Interviewer: The target is caffeoyl-CoA O-methyltransferase from Acidimicrobiales.

Its sequence is: MRWIQMDDSVFEYVQRHANPSHDPVSEQLAATTQERWADRAGMNIGPDQGHFLEMMVAITGAELVVEVGTFTGMSALWMARALPEHGRMVCFDITDQYLDIATEAWDAAGVTDRIEMVIGPAADRIAEYDFDRPIDLAFVDADKPGYQSYLDLLLPRLSDRGVIVVDNVLWSGAVVGDEAQDESTVALRAFNDGVAERDDVVAVMLPIGDGVTMIRRR

The starting minibinder is: GKRIRLIPLERIPFEAGGQTYRLYLILWHLRDPDEEEDRYVLLLYVRNLDSGREVYRYFESWRAPRQ

Modelled complex:
Amino acid sequence: MRWIQMDDSVFEYVQRHANPSHDPVSEQLAATTQERWADRAGMNIGPDQGHFLEMMVAITGAELVVEVGTFTGMSALWMARALPEHGRMVCFDITDQYLDIATEAWDAAGVTDRIEMVIGPAADRIAEYDFDRPIDLAFVDADKPGYQSYLDLLLPRLSDRGVIVVDNVLWSGAVVGDEAQDESTVALRAFNDGVAERDDVVAVMLPIGDGVTMIRRR
Amino acid sequence: GKRIRLIPLERIPFEAGGQTYRLYLILWHLRDPDEEEDRYVLLLYVRNLDSGREVYRYFESWRAPRQ
Repeated sequence: MRWIQMDDSVFEYVQRHANPSHDPVSEQLAATTQERWADRAGMNIGPDQGHFLEMMVAITGAELVVEVGTFTGMSALWMARALPEHGRMVCFDITDQYLDIATEAWDAAGVTDRIEMVIGPAADRIAEYDFDRPIDLAFVDADKPGYQSYLDLLLPRLSDRGVIVVDNVLWSGAVVGDEAQDESTVALRAFNDGVAERDDVVAVMLPIGDGVTMIRRR
Repeated sequence: GKRIRLIPLERIPFEAGGQTYRLYLILWHLRDPDEEEDRYVLLLYVRNLDSGREVYRYFESWRAPRQ
């Protein structure tokens, strides 16, 4: 058996061994999200994925980052802090109702002026947005039936070394087999199969958090 | 679509009752291509830096000619 069972004790061990192992701004954002939006607080990425995204921005030298699905701004917080001084982030979300929470966190981290929010259906907004340079990193964490559209819109806009990171690709294991038939699970299975079969990408699925797939142009 | 840019205006630290606070003043600039005017939202909030809790929030909005 090559894989370990991820449980709370293993997850806590991993978190204690991150450097830094504590991040006050993201911890406050998580606490505020739990206080104000307890029924949706599980939509935030965990600190494991936060550290992962921050590392991705840093090692790729990303100057333009795109996010599809912002919520209270946790993933944008992690990524925007790793941007170089001239780096920019464009975040797409259907709603601005969480933006006051996100604004506070981004301001506390000093990254507010690096971030632009674009409100509306992300497929339409991405298609019409005039990006003034290629996308170096994109993070997709929104409605699952939209994933294929977002991939198709973002992939031709990637820089030569650009990467798309897609969250929630394991969907707590529901994608495995054919037992679960809800709309999101069916869409994710089809998305995952399509990524695995197409000739124009290189992709790897990593079992961190709820699963992420990293995709680049071949 | 509606685009929102976030403009930090002020960050003012102060102390009261032996605790440290920061006042934040941030302007949202909202542009909707379907409207002739832009909208602005001024956010003021105060956070207790020792506890991490937000202790005050206020916002105000207005419209202004597009530039």

All structures and binding effects here are computational predictions, not experimental measurements.

What does R3G do in the binder's first strand?

Designer: It underperforms in silico. R3 forms a salt bridge with target E116, and both hydrogen-bonds to and rests against target Y129. Glycine has no side chain to do either job, and the variant has no reliable predicted placement.

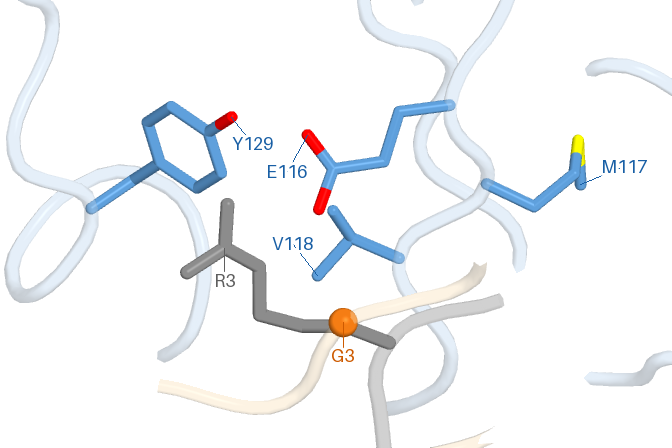
R3G overlaid on the parent pose, with the old side chain gray, the new residue orange, and target E116, M117, V118 and Y129 blue. These views use one predicted model apiece and draw its polar contacts as dashes; the description keeps to bonds found in a majority of the models.

Interviewer: And W28Y, in the second strand?

Designer: That variant is predicted to bind worse. The tryptophan lies against target helix residues L99, D100 and T103, hydrogen-bonding to T103. Tyrosine's smaller ring may cover this patch less well, though its placement is uncertain.

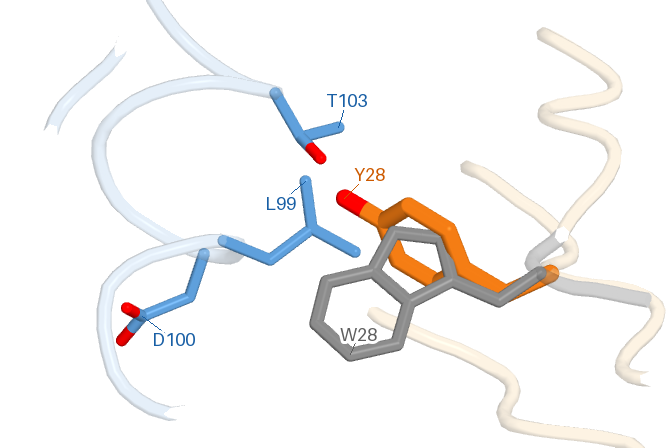
W28Y overlaid on the parent pose, beside target L99, D100 and T103.

Interviewer: What about R5V, in the first strand?

Designer: It also underperforms in silico, with no dependable pose. Valine generally suits strands, but cannot replace the arginine's salt bridge to target E116.

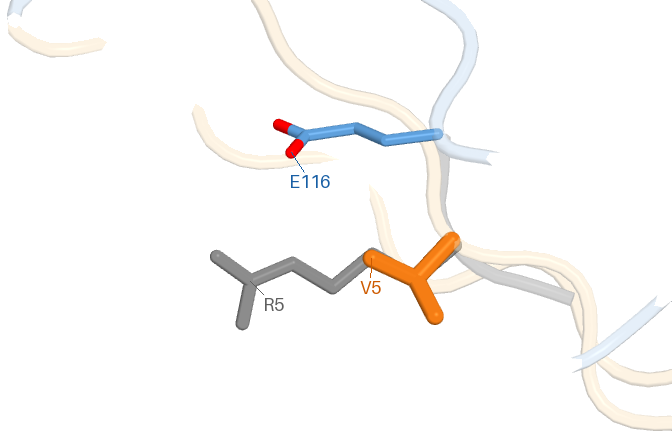
R5V beside target E116.

Interviewer: How does Y45L fare in the third strand?

Designer: It is predicted to bind far better and becomes the parent sequence. Leucine keeps tyrosine's contact with target E104. Meanwhile, binder Y24 gains contact with target E104 and A108, and binder L43 with target D100. The smaller side chain probably lets its neighbors settle against the helix.

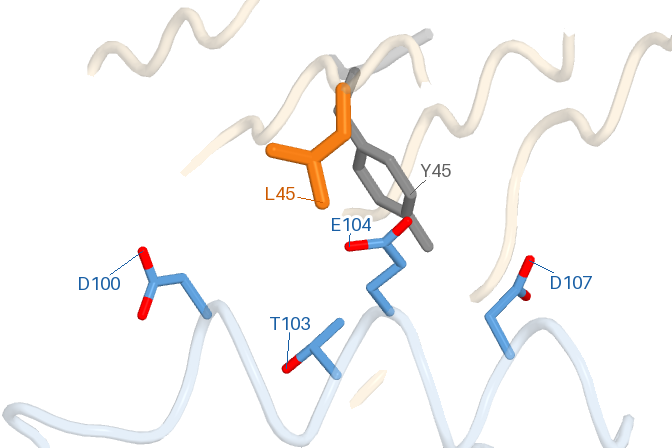
Y45L with target D100, T103, E104 and D107.

Interviewer: What does W28Y do on this background?

Designer: It underperforms by a wide margin in silico. Tryptophan's contacts with target L99, D100 and T103 apparently still matter, and no convincing complex emerges with tyrosine.

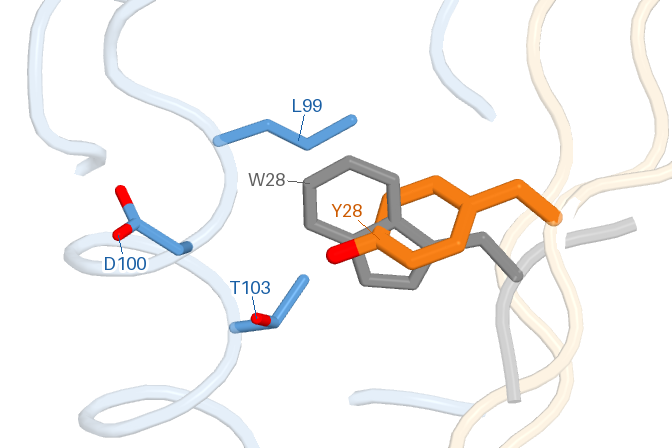
W28Y with target L99, D100 and T103.

Interviewer: And R47H, in the third strand?

Designer: Predicted binding is far worse. R47 touches target Q28, hydrogen-bonds to T32 and forms a salt bridge with E104. Histidine is shorter and mostly neutral, so it probably cannot span those partners. Its pose is unresolved.

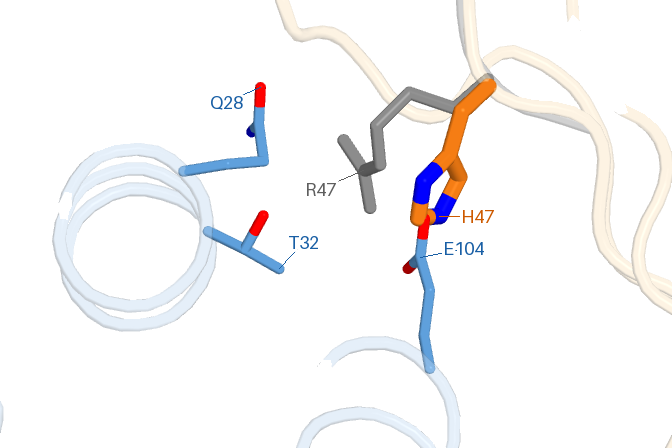
R47H overlaid on the parent pose, near target Q28, T32 and E104.

Interviewer: What follows from R57D, in the fourth strand?

Designer: The variant is predicted to bind far worse. R57 sits near the target's positive R36 but pairs with its negative D100. Aspartate could ease the first repulsion, yet would turn that salt bridge into another repulsion. Without a trustworthy pose, this remains an inference.

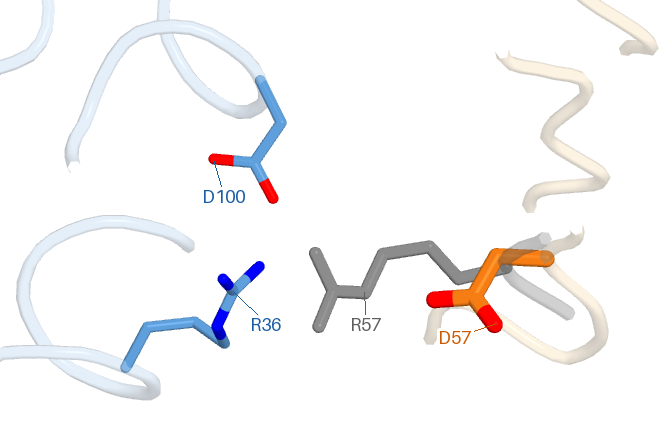
R57D overlaid on the parent pose, near target R36 and D100.

Interviewer: How about L30I, in the second strand?

Designer: It outperforms the parent sequence in silico and is carried forward. Leucine only grazes target D96, and isoleucine has no consistent target contact, so the contacts do not explain the gain.

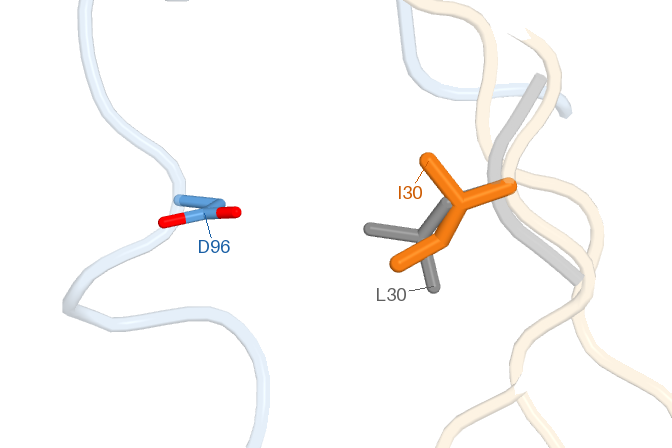
L30I near target D96.

Interviewer: And E54V, in the fourth strand?

Designer: This one is predicted to bind worse. In the parent sequence, E54 forms a salt bridge with target R36, whereas valine leans on target E104. New contacts appear, including a salt bridge from binder R53 to target E35, but binder R11 and Y24 lose packing along the target helix. The losses seem to outweigh the gains.

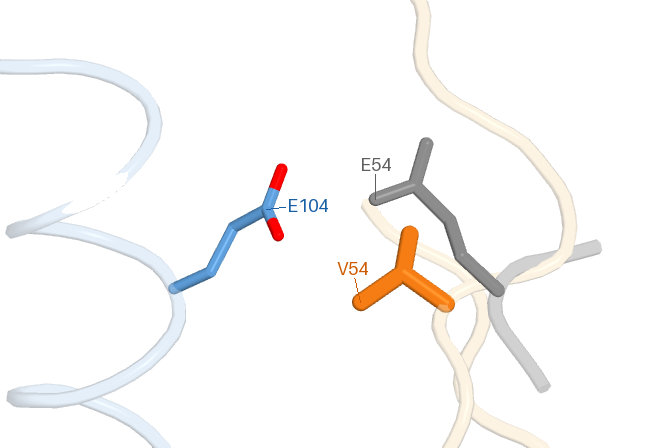
E54V near target E104, with the parent binder overlaid on the variant's pose.

Interviewer: What does R47I do?

Designer: It underperforms heavily in silico and finds no clear docking position. A short, branched hydrocarbon cannot reproduce arginine's hydrogen bond to target T32 or its salt bridge to E104, which may explain the drop.

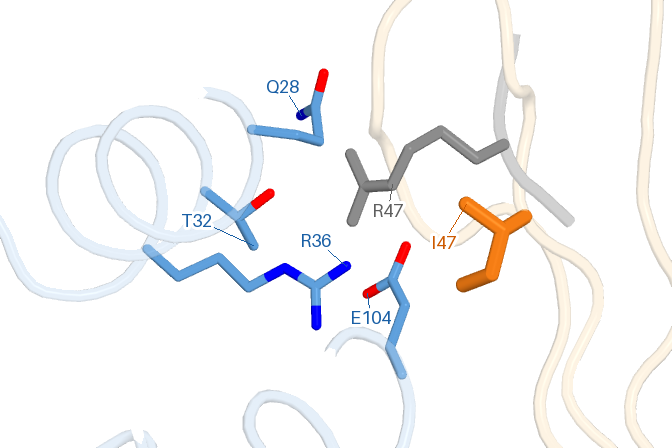
R47I with target Q28, T32, R36 and E104.

Interviewer: And Y24S, in the second strand?

Designer: Predicted binding is far better, and the substitution joins Y45L and L30I in the parent sequence. Tyrosine lies across target E104, D107 and A108, while serine hydrogen-bonds to D107. Binder R22 gains a salt bridge to target E104, although binder R11 loses its packing against D107. A small polar residue may suit this acidic surface while making room for R22.

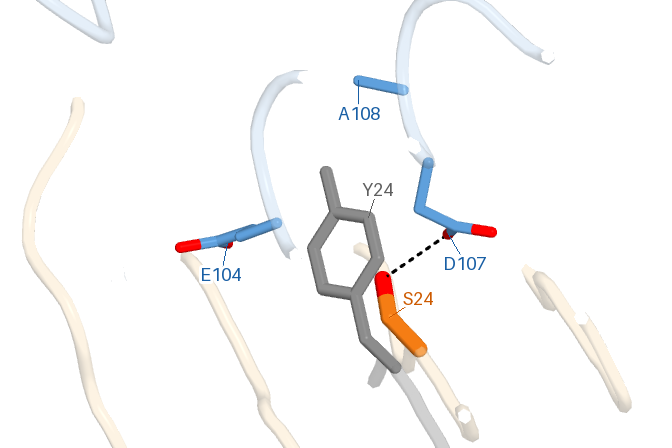
Y24S with target E104, D107 and A108.

Interviewer: How does R47L compare?

Designer: It underperforms in silico. Leucine only brushes target E104, giving up arginine's salt bridge and its contacts with target Q28 and T32. Binder R22 also loses its salt bridge, and binder L43 and F59 lose contact with target D100, though R57 gains packing there. Like histidine and isoleucine, leucine seems to lack the necessary reach and charge.

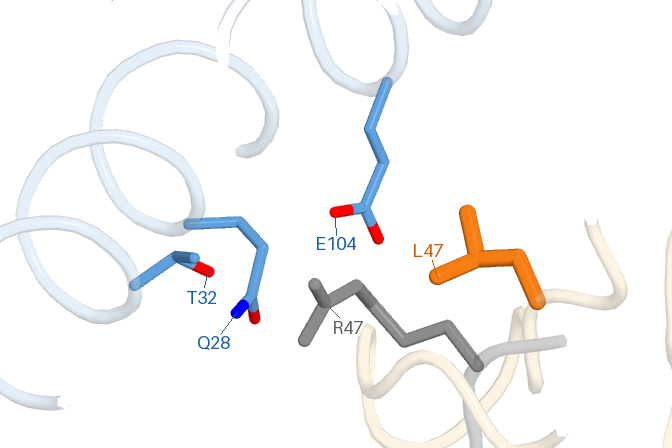
R47L with target Q28, T32 and E104.

Interviewer: What about W28Y with S24 in place?

Designer: Again, it is predicted to bind worse. Tyrosine keeps the contact with target L99 and the hydrogen bond to T103, but rests against T103 instead of D100. Binder L43 loses target T103, and binder F59 loses target D100. The hydrogen bond alone appears insufficient without the larger ring.

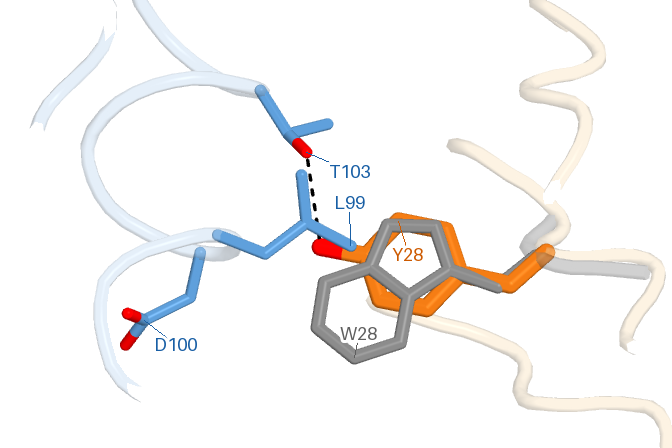
W28Y beside target L99, D100 and T103.

Interviewer: And W28L?

Designer: Leucine underperforms in silico too. It skims target L99 and T103 and cannot make tryptophan's hydrogen bond, while binder F59 again loses target D100. Being hydrophobic is apparently not enough here.

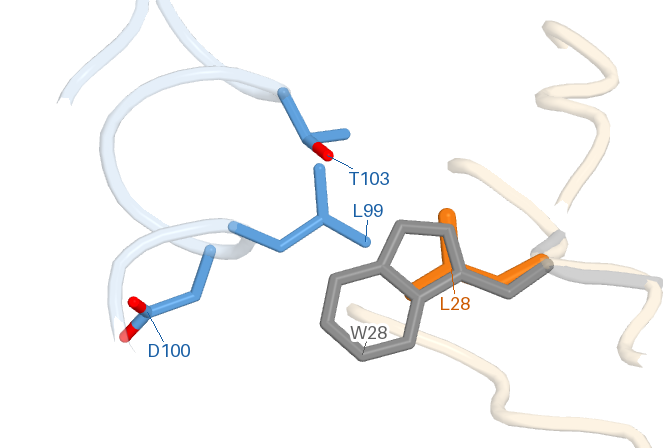
W28L beside target L99, D100 and T103.

Interviewer: What does E10R do in the first strand?

Designer: Predicted binding is about the same, so the parent sequence stays. Glutamate hardly reaches target D107, and arginine makes no lasting target contact, which may be why reversing the charge matters little.

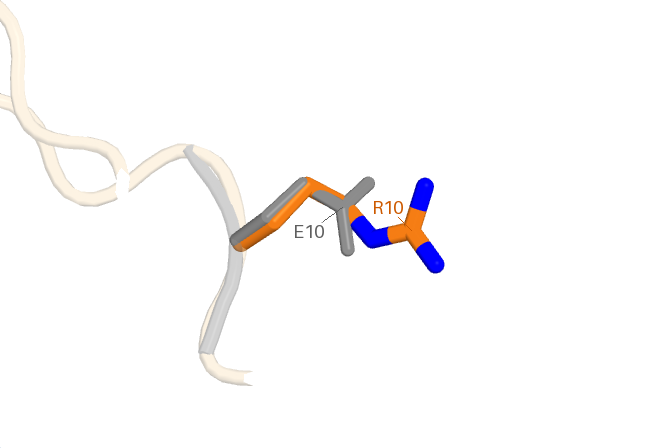
E10R, with no target residue close enough to be drawn.

Interviewer: How about I26K, in the second strand?

Designer: It is predicted to bind far worse. I26 nestles against target T103 and D107. Lysine could in principle pair with D107, but burying its charge in place of compact nonpolar packing is probably costly. There is no reliable pose to confirm this.

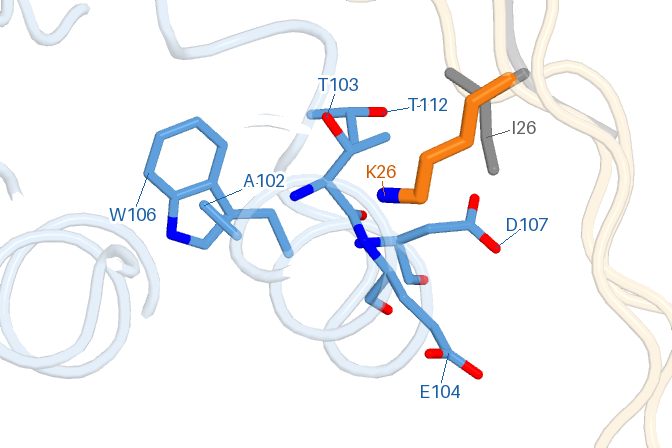
I26K overlaid on the parent pose, with target residues including T103, W106 and D107.

Interviewer: And R3K, in the first strand?

Designer: It performs comparably in silico, and the parent sequence keeps R3. Lysine still lies against target E116 and Y129, without arginine's salt bridge or hydrogen bond. Taken with R3G, this suggests that a long side chain's packing matters more than those particular bonds.

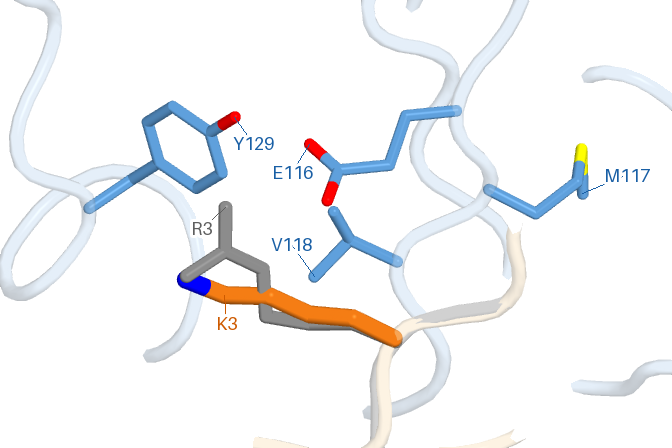
R3K with target E116, M117, V118 and Y129.

Interviewer: Which design comes out best overall?

Designer: The one carrying Y24S, L30I and Y45L, which is predicted to bind far better than the start.

Its sequence is: GKRIRLIPLERIPFEAGGQTYRLSLILWHIRDPDEEEDRYVLLLLVRNLDSGREVYRYFESWRAPRQ

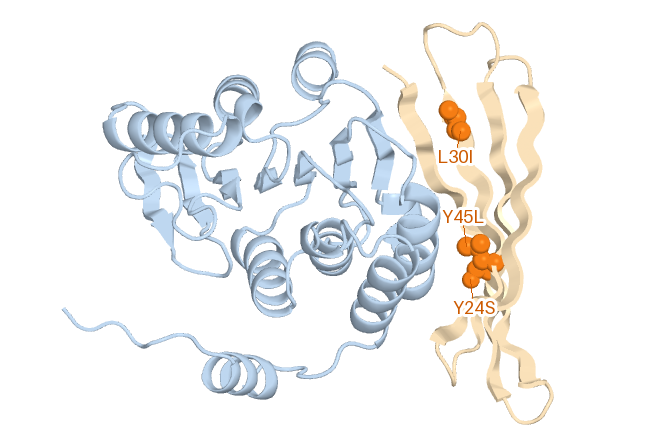
The final complex, with the target pale blue, the binder pale orange, and the side chains changed by Y24S, L30I and Y45L as orange spheres.

Interviewer: What does this target want from a binder?

Designer: The predictions favor a first strand that pairs with the target's own, through backbone hydrogen bonds from binder K2 and I4 to target I119 and M117. Beside target E116, they favor arginine or lysine at binder position 3 and arginine at 5.

Against the target helix from L99 to A108, they favor tryptophan at binder position 28, compact hydrophobic residues at 26 and 45, and a small hydrogen-bonding residue at 24. Around that patch, binder arginines meet the target's acids: R11 with D107, R22 and R47 with E104, and R57 with D100. Isoleucine is preferred to leucine at 30 for unclear reasons, and glutamate to valine at 54.

The predictions argue against tyrosine at 24 or 45, shrinking W28, putting lysine at 26, stripping the side chain from 3, or replacing R5, R47 or R57 with shorter neutral or acidic residues.